Designing a minibinder against the subtilase toxin binding subunit

The starting design was a minibinder of 66 residues that laid its third strand along a strand of the target and rested its second helix alongside. The target was the binding subunit of a subtilase family AB5 toxin from Escherichia. Nothing was measured: every structure and effect described here came from a computer prediction.

Target sequence: MKVWSALFLFMLVFTSPAKAEWTGDKTEGMYSEVMINKIHTGQFNSSPYFCLEAEQSEDKTIKACLLRNDSKWHPSFDTLYLQTMYFYTTGERIRLYYEPNVWSNEDFKKSLTSNALVGYSTCKEEACFGPRREKDK

Starting binder sequence: QFRVRVTFSGDEEEFAEVLELLEKVSNGDPEAVFSSEEEAVALFQLYLSILQQHDNGEYGVDLERD

Predicted complex (target, then binder):
Amino acid sequence: MKVWSALFLFMLVFTSPAKAEWTGDKTEGMYSEVMINKIHTGQFNSSPYFCLEAEQSEDKTIKACLLRNDSKWHPSFDTLYLQTMYFYTTGERIRLYYEPNVWSNEDFKKSLTSNALVGYSTCKEEACFGPRREKDK
Amino acid sequence: QFRVRVTFSGDEEEFAEVLELLEKVSNGDPEAVFSSEEEAVALFQLYLSILQQHDNGEYGVDLERD
């Protein structure tokens, strides 16, 4: 239980668990069966970014953005952009995963959103592939 | 209908070439409307290809379906 325990402590406390959260943070949410209707791309503080607006129904929309630099989703930026363009083009309904309260700059939040785009799942006949989130709409 | 809109903000002297190119591509109108999604996506990508080569400015390009 000693050194032991150094190893054990390491496993319980330090690196692996934070890195290995395979389904995302507890704060993540999702919207199922949304259609992407709008895409905005730009540059903010020398960081390229894009945003989308997706509609679940006339009264239910979600906005999400992804900044390339200084983001833990940086490795996925190009892939998520391509998927966003693809789903916009097909007009198909998909599941969108997001993390709220990520973008903290006040002007960015006010004009766009604080939601980060995290990922997508495809859907067929109202069944979407992928994990569910506790916060869904 | 599909709309493409471009905005650019930066020092006019530093970004004179970008502004001139944007003016040429937009033909003076920063908003274009298409019935063809393919034409709208093409213009959207063209604006991005111009703007992404100039890291120092602030810009945006919108692509919307009505």

Binder residues Y59, V61, L63 and R65 paired backbone to backbone with the target's Q43, T41, I39 and N37, respectively. L63 and R65 also lay against Y88 on a target helix. From the binder's second helix, E37 met target T89, F44 met T41 and M85, and L48 met T41. A binder loop reached target Q43 through D55 and G57. Edits always refer to the binder, and each variant was compared with the parent sequence, meaning the best design up to that point.

For E37D + L63V, the predicted effect was strongly negative. Helix residue E37 had rested on target T89 and strand residue L63 on target Y88, but the variant could not be placed on the target with confidence. Both edits shortened a side chain and may have left it out of reach of its partner, though their effects could not be separated.

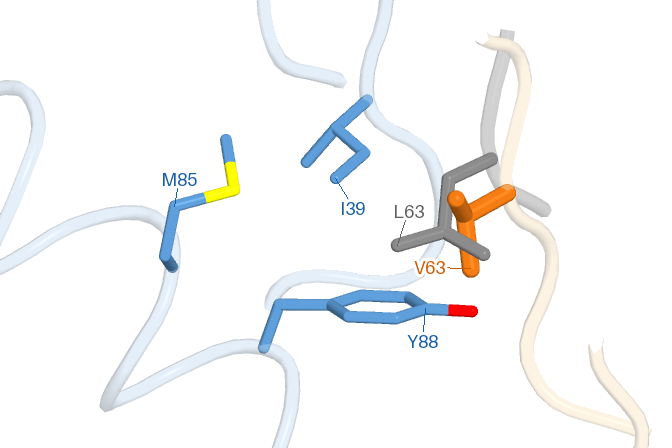
L63V beside target I39, M85 and Y88, with the old side chain in gray, the new one in orange and target residues in blue. Dashes in these pictures mark polar contacts in a single prediction; the text follows the consensus of the predictions, so the two can differ.

E37L + E58D came out ahead in the prediction. L37 kept the contact with target T89 and added Y88, a surface that plausibly suits a nonpolar side chain better than a charged one. On the strand, E58 had only grazed target Q43, whereas the shorter D58 lay against the target's F44 and hydrogen bonded to the backbone of its N45. Binder D55 lost its backbone bond to Q43. Either edit could have supplied the gain, and both entered the parent sequence.

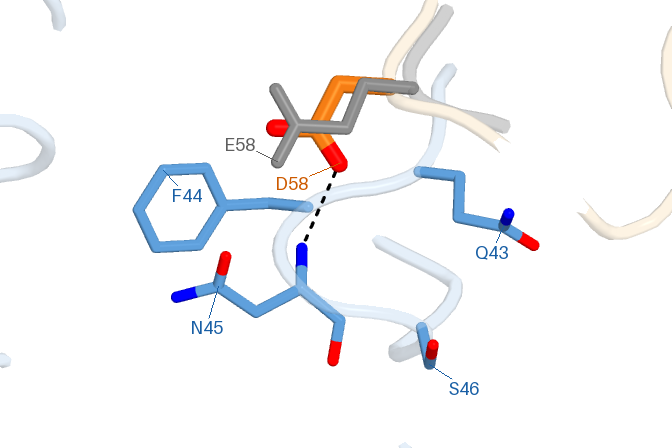
E58D with target Q43, F44, N45 and S46.

D55P had a positive predicted effect and was carried forward. In the loop, the aspartate had hydrogen bonded to target Q43. With proline there, the backbone bonded to target Q43 and S46, and the backbone of binder H54 also reached Q43. Proline restricts backbone rotation, so it may have held the loop with its carbonyl groups facing the target.

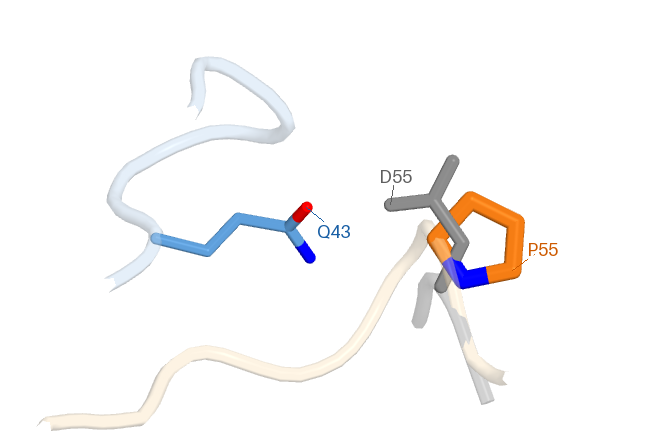
D55P with target Q43.

L63A came out far behind in the prediction. The leucine had paired with target I39 and covered part of Y88; with alanine, no reliable bound arrangement emerged. Alanine can make the same backbone bonds, which suggests that the strand also depended on the nonpolar bulk of this side chain.

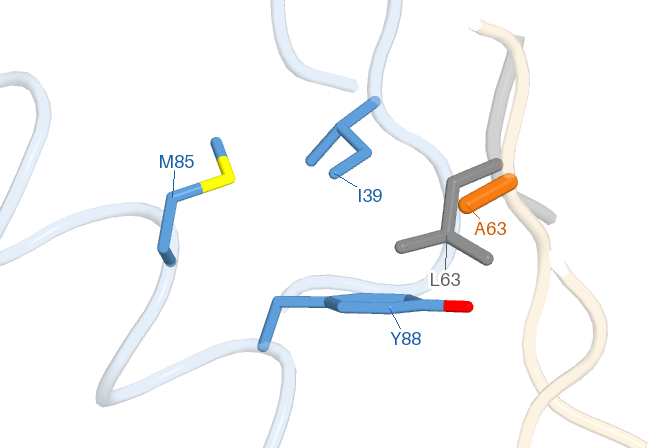
L63A with target I39, M85 and Y88.

The predicted effect of G57A was positive, and it joined the parent sequence. This loop position kept its backbone bond to target Q43. Next door, binder N56 gained a hydrogen bond to target S46, while E64 lost a backbone bond to target Y88. Alanine is less flexible than glycine and probably helped by steadying the loop, since it made no new contact itself.

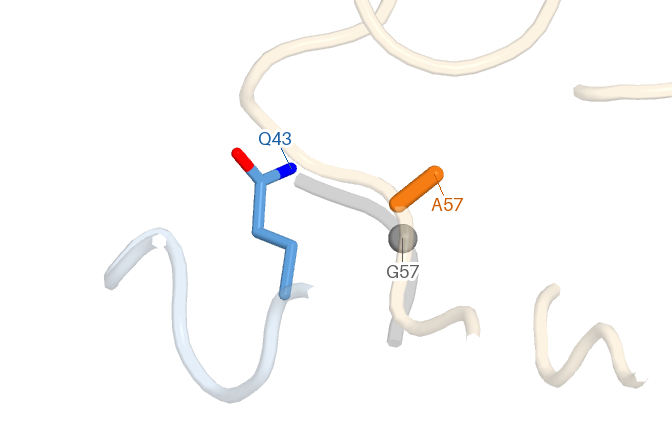
G57A with target Q43.

D62G came out behind in the prediction. The strand's hydrogen bond to target H40 disappeared, and glycine only brushed I39 and H40. Binder L37 also slipped off target Y88, and P55 lost its bond to S46. Removing the carboxylate may have cost a useful anchor, and glycine tends to loosen strands.

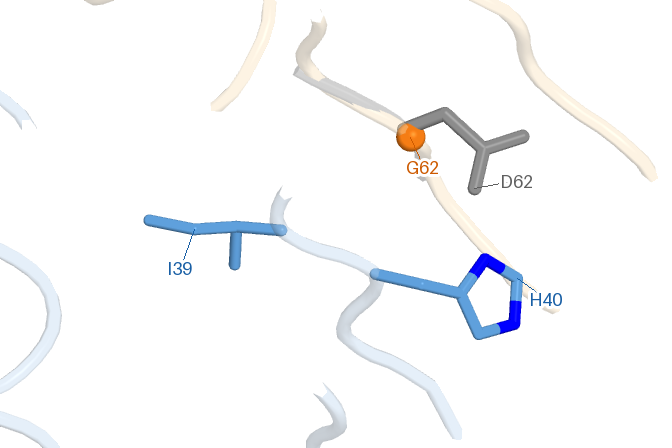
D62G with target I39 and H40.

With D58A + L63T, the predicted effect was large and negative. No dependable model of the complex remained. The edits took away the strand side chains that had met target F44 and N45 at one end and Y88 at the other. Threonine is shorter and more polar than leucine, so the result fitted the earlier edits at position 63, although D58A may have contributed.

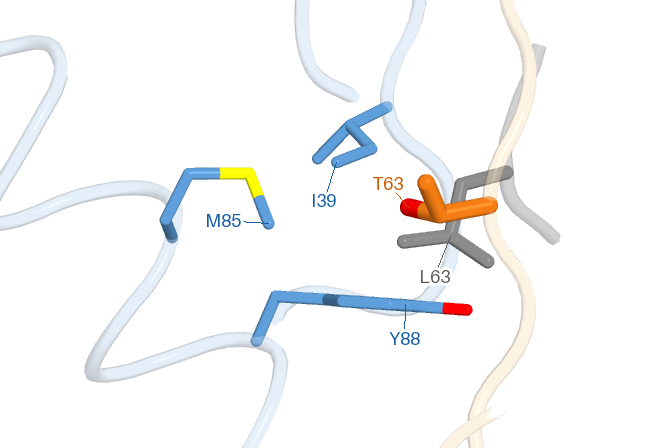
L63T with target I39, M85 and Y88.

L48M fell behind its parent sequence in the prediction. From the helix, methionine still touched target T41 and extended to Y81, and the backbone of binder V61 gained a bond to T41. However, D58 lost its contacts with target F44 and N45, and Y59 no longer paired with Q43. The longer side chain may have gained its reach by disturbing that end of the strand.

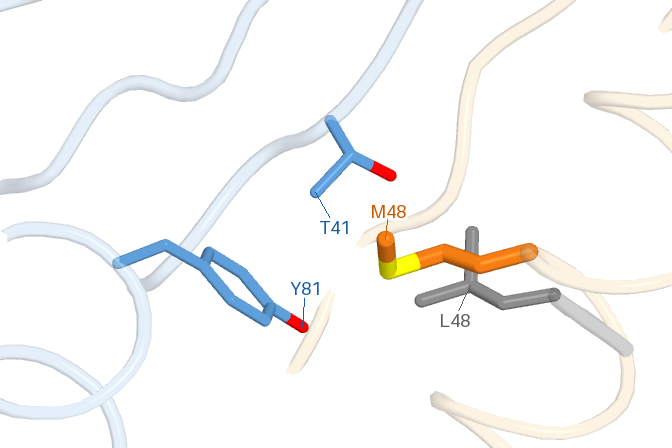
L48M with target T41 and Y81.

For F44Y, the predicted effect was neutral, and the parent sequence was retained. The binder's phenylalanine, on the helix, had rested against target M85. Tyrosine kept that contact, leaned on T41 and hydrogen bonded to T41 and Y81. A hydroxyl gives up bonds to water on entering an interface, which may have cancelled the benefit.

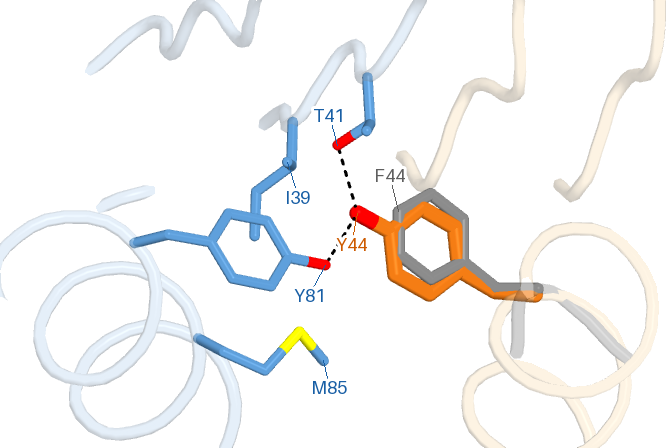
F44Y with target I39, T41, Y81 and M85.

L63F finished far behind in the prediction. Yet it kept the strand pairing with target I39 and the contact with Y88, and added a backbone bond to Y88. Binder E64 gained a salt bridge with target K38, while L37 lost touch with Y88. These contacts do not readily explain so large a drop. Taken with the smaller replacements, it suggested a space fitted closely to the size and shape of leucine.

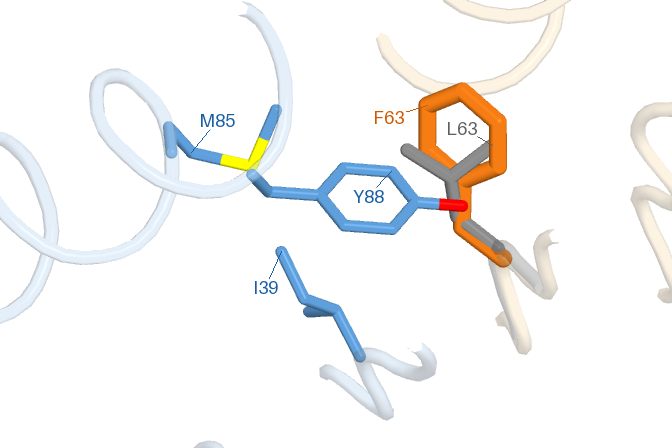
L63F with target I39, M85 and Y88.

D62S had a negative predicted effect. Serine preserved the strand's hydrogen bond to target H40, but binder N56 let go of target S46 and D58 of target F44. A hydrogen bond alone was apparently not enough. Since both serine and glycine fared worse, the charge or shape of aspartate may have mattered beside the histidine.

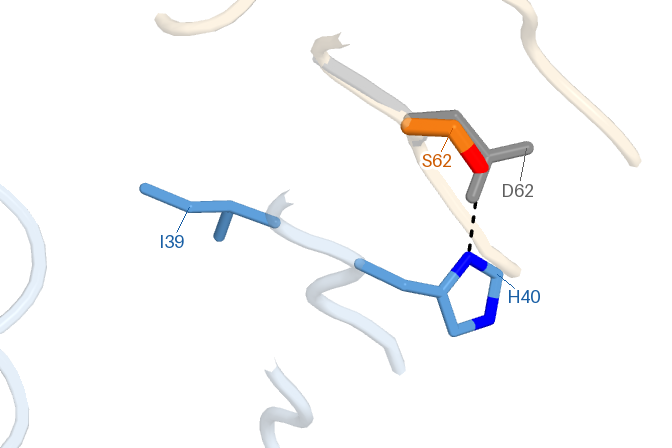
D62S with target I39 and H40.

Q52N came out behind in the prediction. This helix glutamine had only skimmed target T41, and the shorter asparagine made no consistent contact. So small a change at the interface explains little; asparagine's poorer fit to helices is a possible cause.

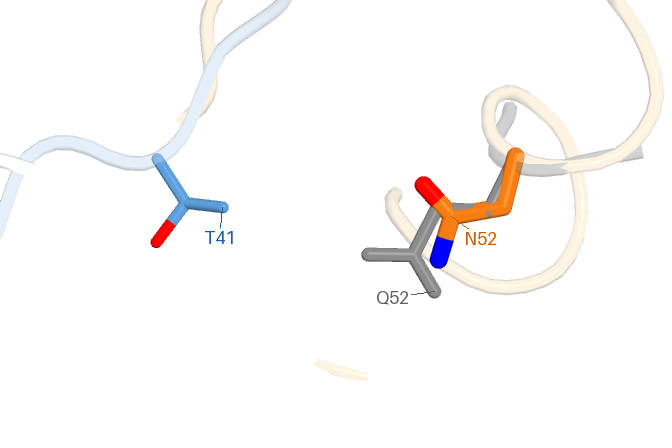
Q52N with target T41.

The predicted effect of Y59Q + E64F, both on the strand, was strongly negative. Y59 had covered target G42 and Q43 and paired with the Q43 backbone, whereas glutamine only rested against Q43. F64 stayed against target K38 and gained a backbone bond to Y88, and binder V61 and D62 added contacts with target T41 and H40. In the binder loop, H54 and A57 lost their bonds to Q43, and P55 its bond to S46. A flat ring suits the surface over a glycine and may have supported the loop, but neither edit was tested alone.

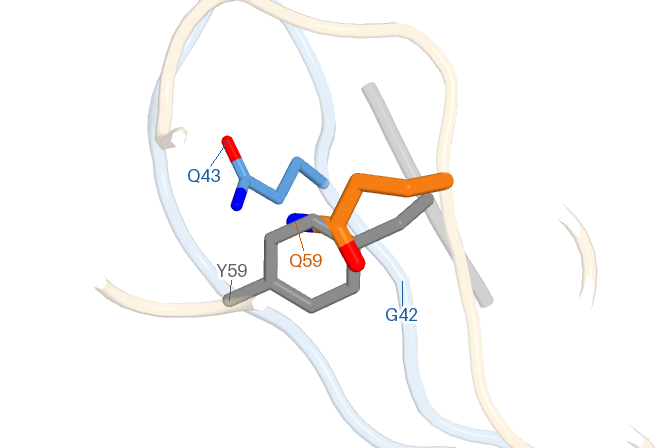
Y59Q with target G42 and Q43.

L48Q + N56V came out well behind in the prediction, by a large margin. On the helix, Q48 stayed against target T41 and hydrogen bonded to T41 and Y81. In the loop, valine could not replace the asparagine's bond to target S46 and merely grazed Q43. Binder H54, P55 and D58 lost contacts with target Q43, S46 and F44, respectively, while D62 and E64 gained contacts with H40 and Y88. As with L48M, reaching Y81 coincided with losses near the loop, though here either edit could have been responsible.

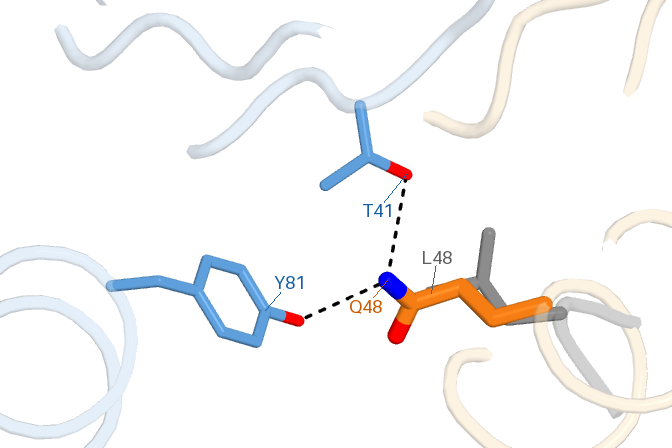
L48Q with target T41 and Y81.

For N56Q + V61Q, the predicted effect was sharply negative. Loop residue N56 had bonded to target S46 and strand residue V61 had paired with target T41, but the variant's position on the target was uncertain. Glutamine may have been too long at position 56, or a poor substitute for strand-favoring valine at position 61.

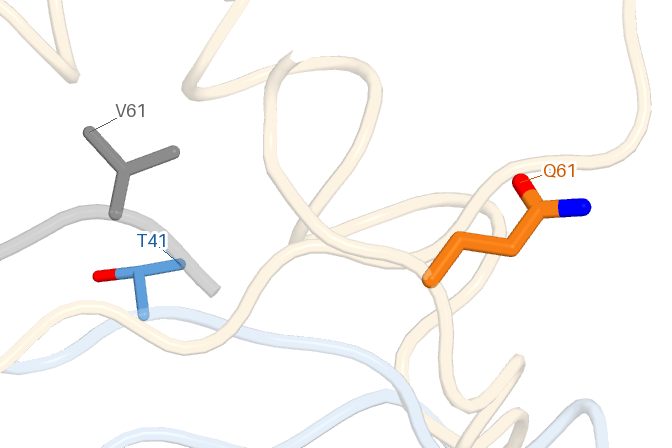
V61Q with target T41, the variant laid onto the pose of the earlier design.

R65I dropped far behind in the prediction. Near the end of the strand, arginine had paired with target N37, lain against N37 and Y88, and hydrogen bonded to the Y88 backbone. Isoleucine yielded no trustworthy placement. It lacks both the reach and the side-chain hydrogen bond donors of arginine, which probably fastened this end of the binder.

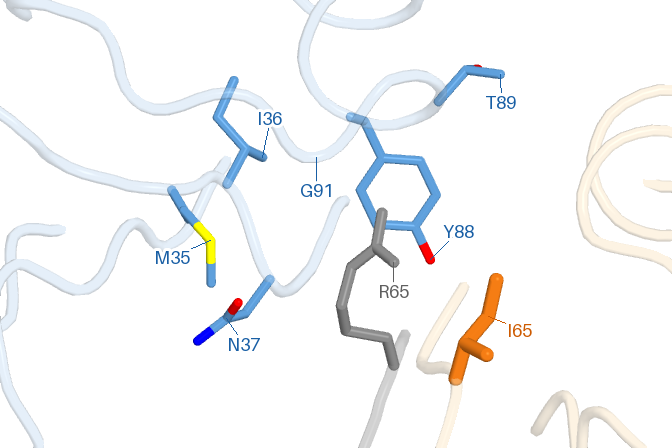
R65I with target M35, I36, N37, Y88, T89 and G91.

D58L had a negative predicted effect. Although nonpolar, leucine did not take over the aspartate's contact with target F44. It could not bond to the N45 backbone either, and only skimmed Q43. Binder V61 gained a backbone bond to target T41, but Y59 lost its pairing with Q43, suggesting that the aspartate had helped hold the start of the strand in place.

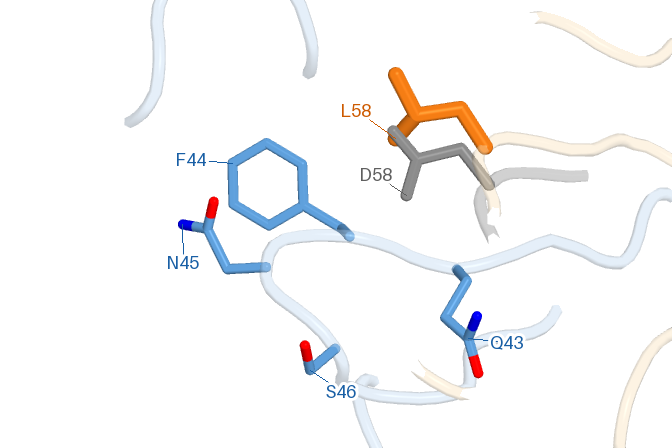
D58L with target Q43, F44, N45 and S46.

The best design overall carried E37L + D55P + G57A + E58D. It came out far ahead of the starting design in the prediction, with a confidently modelled interface.

Final binder sequence: QFRVRVTFSGDEEEFAEVLELLEKVSNGDPEAVFSSLEEAVALFQLYLSILQQHPNADYGVDLERD

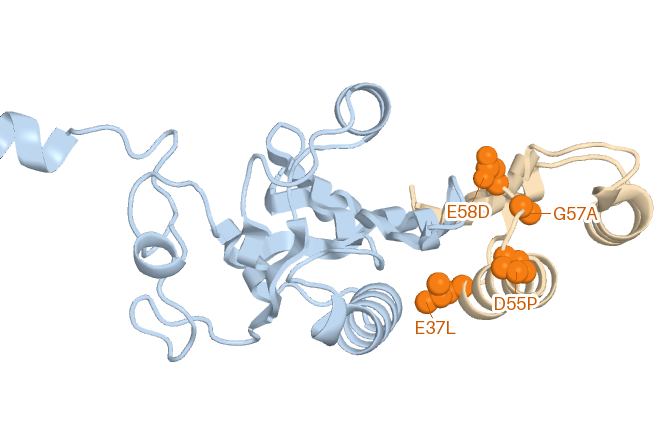
The whole final complex, with the target in pale blue, the binder in pale orange and the side chains that differ from the start as orange spheres.

For this target, the predictions favor a binder strand paired along target N37 to Q43. They most clearly favor leucine at binder position 63 and arginine at 65, both against target Y88, with aspartate at 62 beside target H40 and at 58 beside target F44 and N45. In the loop facing target Q43 and S46, they favor the less flexible P55 and A57. Binder L37, N56, Y59 and V61 belong to the favored design too, but the evidence for them came only from paired edits. On the binder helix, the predictions favor keeping L48 and Q52 and accept either phenylalanine or tyrosine at 44, against target M85. They argue against shrinking or enlarging L63, replacing R65 or D58 with a nonpolar residue, trimming D62, and adding contacts to target Y81 at the expense of those around Q43.